Swaps in a minibinder against crab cuticle protein AM1199

The target was cuticle protein AM1199 from Cancer pagurus.

Target sequence: QFRPSVSRPDYKHIAIVSDNRYDNGDGNFGYDFETEHGINVEATGKPGSKGQSNIGGSYRFILPDGTTAEVRYFADELGYRAESPLIPTPHPLPAHAIEQIRFAESQR

Starting binder sequence: QSEEMREAQKKWADAMKAMVQLFAENEDGTPTLEDIRAFHAGNKEAAEILGLPGNAAAMAAHAAEMWEKYKKSQ

Predicted structure:
Amino acid sequence: QFRPSVSRPDYKHIAIVSDNRYDNGDGNFGYDFETEHGINVEATGKPGSKGQSNIGGSYRFILPDGTTAEVRYFADELGYRAESPLIPTPHPLPAHAIEQIRFAESQR
Amino acid sequence: QSEEMREAQKKWADAMKAMVQLFAENEDGTPTLEDIRAFHAGNKEAAEILGLPGNAAAMAAHAAEMWEKYKKSQ
Repeated sequence: QFRPSVSRPDYKHIAIVSDNRYDNGDGNFGYDFETEHGINVEATGKPGSKGQSNIGGSYRFILPDGTTAEVRYFADELGYRAESPLIPTPHPLPAHAIEQIRFAESQR
Repeated sequence: QSEEMREAQKKWADAMKAMVQLFAENEDGTPTLEDIRAFHAGNKEAAEILGLPGNAAAMAAHAAEMWEKYKKSQ
């Protein structure tokens, strides 16, 4: 059931100021979004050994105290994993996931 | 790579953009449970085509958790 957003009059539109994407057509793809509010998202996709897409990337957003919060994540045939100071009991990312995330971060 | 896979990649990226924008636009609230369910439902087919079953639900749950932590830091 749809709820009209008009019942929340304090809503403000926040524009997407950057939307960059690539798709090599061979299973390698990437995206990078930025909001005018200062939230950044980037990721890459890469062919996995079992025919799946491995997607690794990060989110960054600015906290009210002016510091940056960052979450790194990786998704593959074994599931979704994330690492951040905001996650009380993080599961360590394997080396290949970290490498893919770093590549995604370098594409911005 | 198939056209189906390329389309699923685009849908995944579109869903992520929508989720990030939703978080940025909610000045005094969080996404509703209905919004979270809608993101999950819209991403499920793309996640299955990409070979990532269950990842749409995990992404939506993680985004809700991060939003709650953001609110607590204010």

Every structure and every shift in binding described here came from prediction, not from measurement.

1. The first mutant combined Q1N and H62V, and predicted affinity fell sharply. In the parent sequence, Q1 had hydrogen-bonded to the backbone of target G27, while H62 had rested against target V71 and Y80, hydrogen-bonding to the latter. Shorter side chains might have missed these partners, but the mutant could not be placed reliably, and neither swap could be blamed alone.

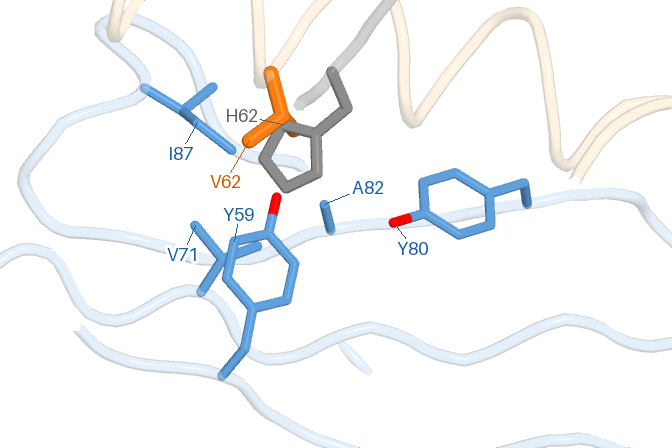
H62V near target Y59, V71, Y80, A82 and I87, with the old side chain gray, the new one orange and target residues blue. Dashes in these pictures mark polar contacts in a single prediction; the description keeps to bonds found in a majority of the models.

2. With Q21A and M66W, predicted affinity stayed about level. Alanine gave up the hydrogen bond from binder Q21 to the backbone of target I14, and tryptophan found no lasting partner where methionine had met target V71. The binder also docked differently, so this tolerance said little about either position in the original arrangement. Neither swap was kept.

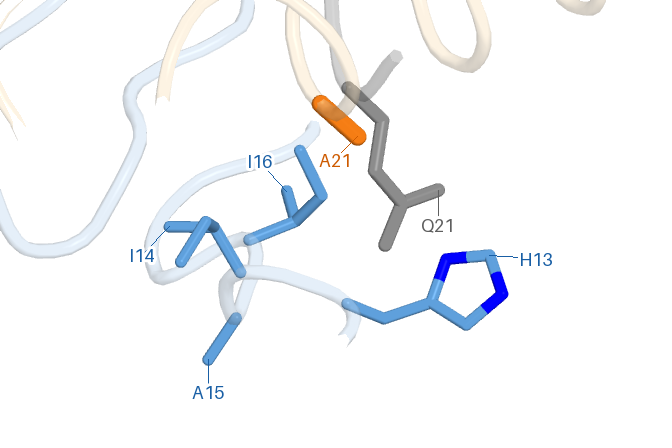
Q21A beside target H13, I14, A15 and I16.

3. K10R, W12F and H62A together performed much like the parent sequence in silico and were set aside. Binder R10 made a backbone hydrogen bond with target R21, F12 kept target I55 but lost Y31, and A62 only grazed target Y80. Gains and losses may have cancelled; histidine at binder position 62 was at least dispensable in this combination.

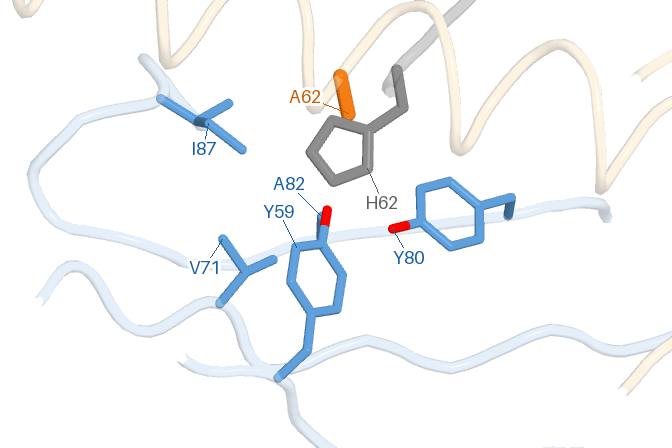
H62A among target Y59, V71, Y80, A82 and I87.

4. Next came A15I and N55L, and the modelled interface improved. Isoleucine reached target F2 from a position that had lacked a stable contact. In the third helix, leucine settled against target A75 and Y80, which asparagine had merely brushed. Both swaps plausibly buried more nonpolar surface, although their contributions could not be separated. This mutant became the parent sequence.

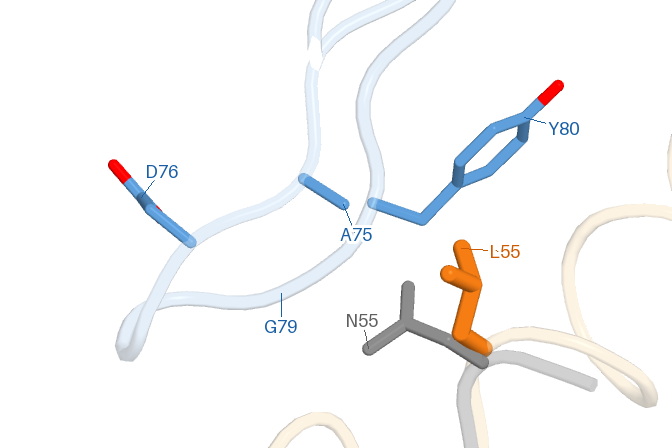
N55L with target A75, D76, G79 and Y80.

5. The swaps D28Y, T32S and G42D left predicted affinity essentially unchanged and were not retained. Binder D28, in a loop, had only skimmed target P64, and none of the three new residues held a consistent contact. These positions probably lay too far from the binding surface for their size or charge to matter much.

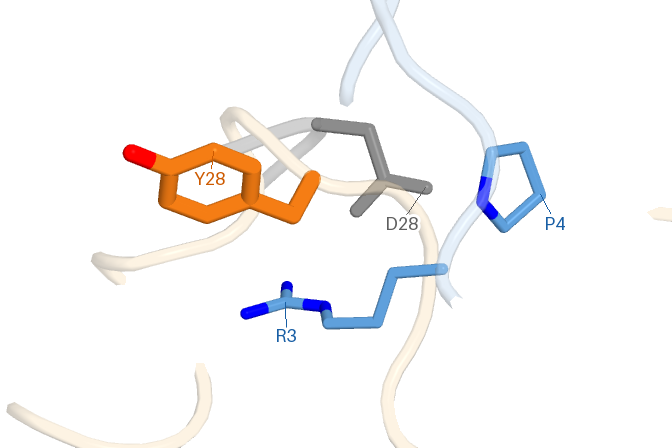
D28Y with target R3 and P4.

6. R6K, alone in the first helix, made binding neither more nor less likely, by the model. Arginine had formed a salt bridge with target D23, whereas lysine, despite its equal charge, scarcely reached D23 or G25. Either the bridge was worth little or new contacts elsewhere, including a hydrogen bond from binder Q21 to target R3, compensated. The parent sequence kept arginine.

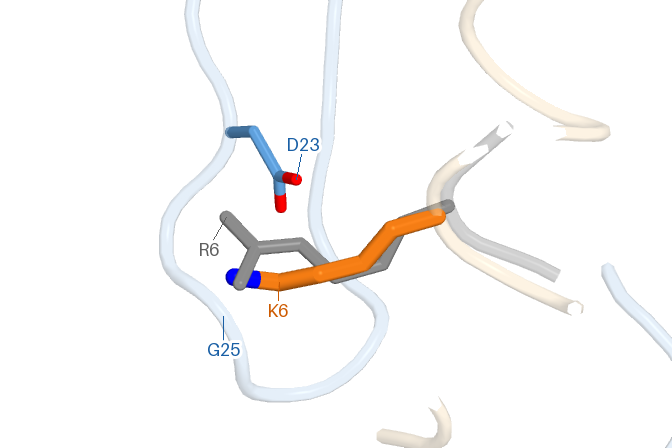
R6K near target D23 and G25.

7. The Y70E mutant underperformed badly in silico. Near the end of the third helix, tyrosine had lain against target L63, P64 and L86; with glutamate, no dependable bound arrangement emerged. A broad aromatic ring can cover such a nonpolar patch, whereas a carboxylate is costly to remove from water, which likely explained the loss. Tyrosine stayed.

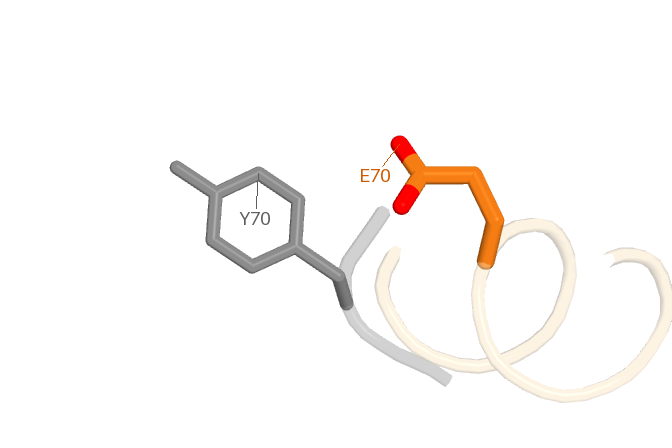
Y70E, with the old binder laid onto the new pose and no target residue near enough to draw.

8. After the single swap M66K, predicted affinity dropped steeply, so methionine was retained. One helical turn from binder Y70, it had nestled against target F61, V71 and L86. The lysine mutant had no trustworthy placement. Lysine is also long and flexible, so the probable difficulty was bringing its charged tip into this hydrophobic patch.

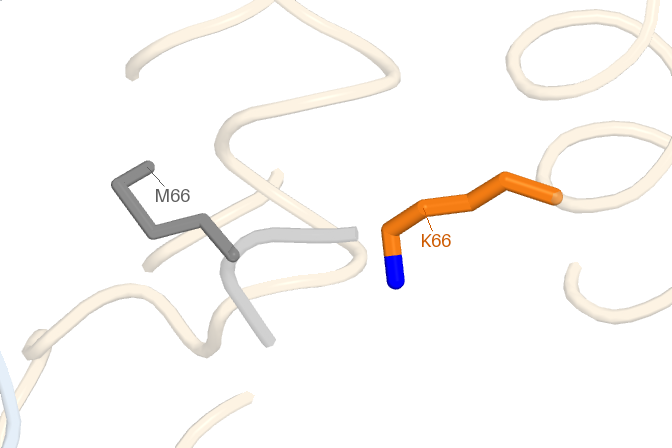
M66K, with the old binder superimposed on the new pose and no target residue within drawing range.

9. Pairing G42K with A63M left the modelled interface about as good as before. Binder position 42 stayed clear of the target with either residue. Methionine at 63 leaned on target Y59, which alanine had hardly reached, but binder E25 lost contacts with target H13 and I14, perhaps offsetting the gain. The parent sequence was unchanged.

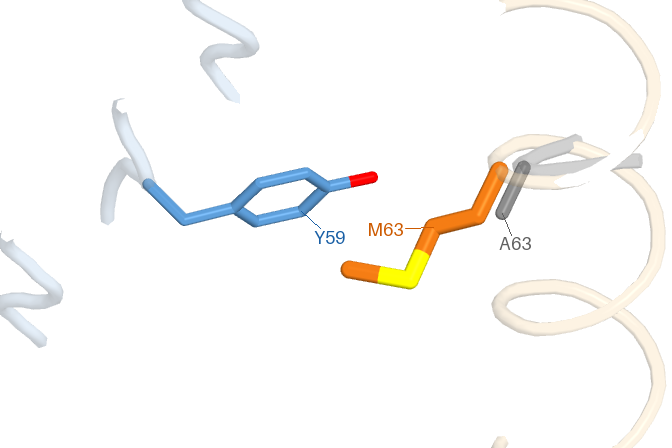
A63M beside target Y59.

10. A mutant carrying M16Q, G42K and A63M outperformed the parent sequence in silico, and all three swaps were carried forward. Only M16Q distinguished it from mutant 9, so glutamine made the difference in this background. In the first helix, M16 had touched target Y31 and V41; Q16 kept only Y31, while binder M63 again met target Y59. An amide might suit a partly exposed spot beside tyrosine, but the contacts did not explain the gain.

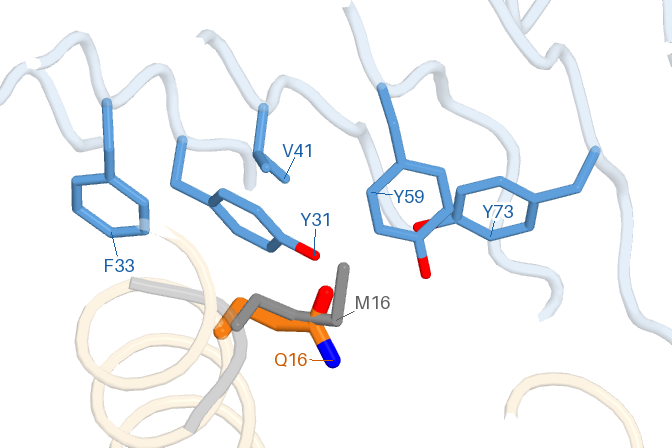
M16Q among target Y31, F33, V41, Y59 and Y73.

11. With R6N, Q21L and E25Q, predicted affinity held roughly steady, and none was adopted. Binder N6 lost the salt bridge to target D23. L21 traded a hydrogen bond to the backbone of target I14 for nonpolar contact with I14 and F33, while Q25 added target Y11 and a backbone hydrogen bond with R8. The binder shifted, apparently exchanging one set of contacts for another of similar worth.

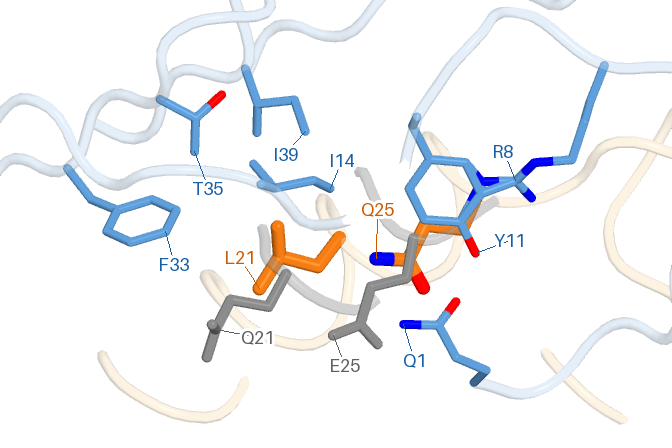
E25Q and Q21L with target residues including R8, Y11, I14 and F33.

12. When A18F and L52S were introduced, the modelled interface deteriorated severely, and both were dropped. Binder L52, in a loop, had fitted among target Q52, I55, A75 and D76; serine offered just a hydrogen bond to the backbone of target S53. Binder position 18 made only glancing contact either way. Losing leucine's bulk was a plausible cause, though the added phenylalanine could also have disturbed the first helix, where W12 lost its hold on target Y31.

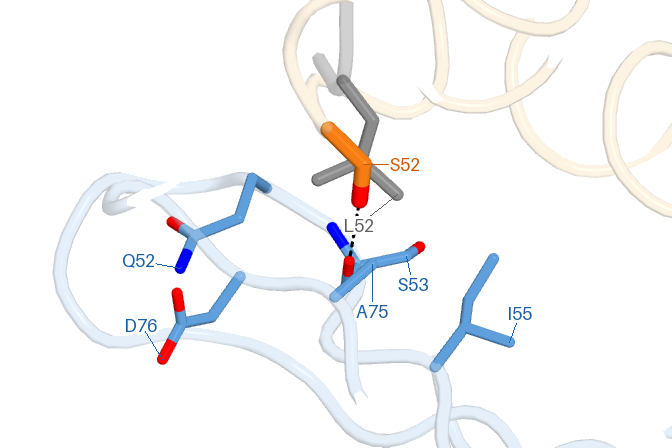
L52S among target Q52, S53, I55, A75 and D76.

13. The K17V and L50T mutant was far less likely to bind, by the model, and was discarded. Binder K17 had laid its hydrocarbon stem along target I16 and F33 and formed a salt bridge with D19, a double role that valine cannot fill. Binder L50 had met target S53 through packing and a backbone-to-backbone hydrogen bond. The new complex was too uncertain to read, and either swap could have been responsible.

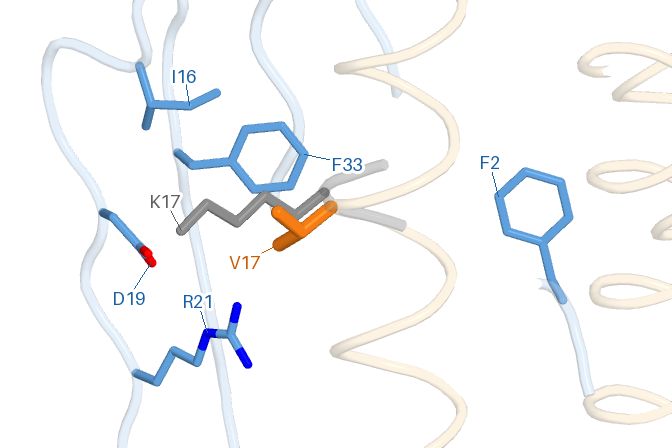
K17V near target F2, I16, D19, R21 and F33.

14. M19F with M66V lowered predicted affinity, so both methionines remained. Phenylalanine lost the contact that binder M19 had made with target Y59. Valine at 66 still touched target I87 but no longer F61 or V71. Methionine's flexible reach may have mattered at either site, since a rigid ring or a short branched chain has fewer ways to fit.

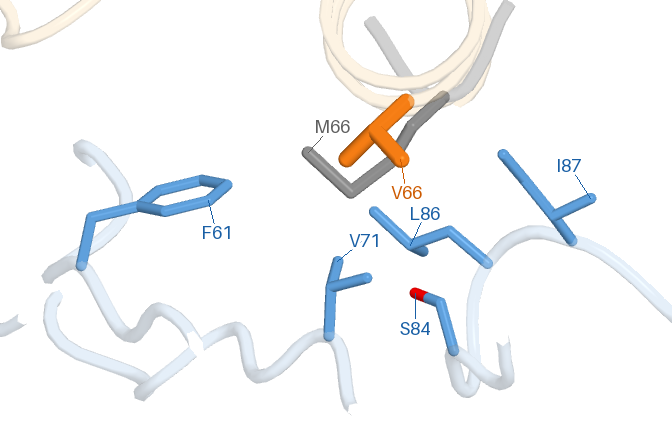
M66V with target F61, V71, S84, L86 and I87.

15. With A46P in the second helix, predicted affinity rose, and the swap was kept. Neither alanine nor proline made a persistent target contact. Elsewhere, binder R6 gained contact with target G25, and binder E25 lost target I14, small changes that did not account for the result. Proline restricts the backbone and might have favored a useful local shape.

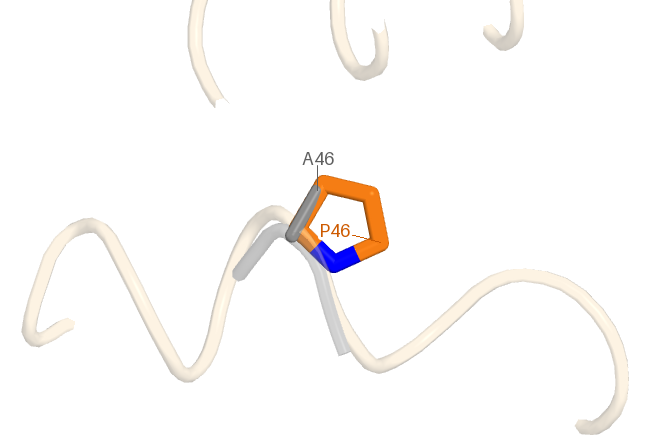
A46P, with no target residue close enough to be shown.

Mutant 15 was the best design overall, carrying A15I, M16Q, G42K, A46P, N55L and A63M. It far outperformed the starting binder in silico, although its interface was predicted with only moderate confidence.

Final binder sequence: QSEEMREAQKKWADIQKAMVQLFAENEDGTPTLEDIRAFHAKNKEPAEILGLPGLAAAMAAHMAEMWEKYKKSQ

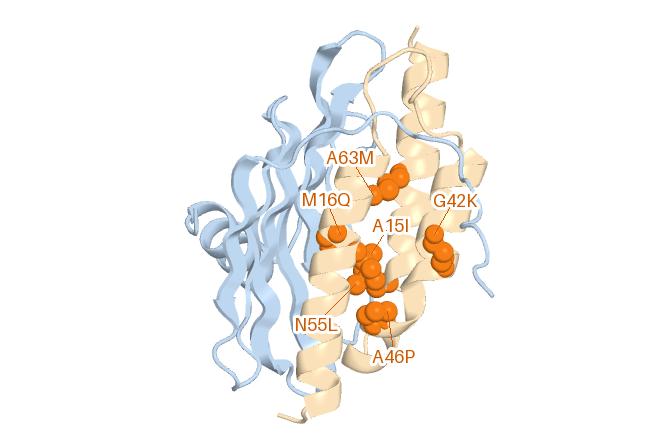
The whole final complex, with the target pale blue, the binder pale orange and side chains that differ from the start as orange spheres.

For this target, the predictions favored broad nonpolar coverage from the binder's third helix. The clearest cases were an aromatic Y70 against target L63, P64 and L86, and a flexible, uncharged M66 against target F61, V71 and I87. Combined swaps gave less direct support for leucines at binder positions 52 and 55, around target I55, A75 and Y80, and for a long, positive K17 reaching target D19. Glutamine at binder position 16, beside target Y31, was preferred in the company of K42 and M63, as was proline at 46, away from the interface. Binder positions 6, 21, 28, 32 and 42 tolerated the swaps tried. The predictions argued most directly against lysine at 66 or glutamate at 70, and more tentatively against shortening the side chains at 17, 52 or 66.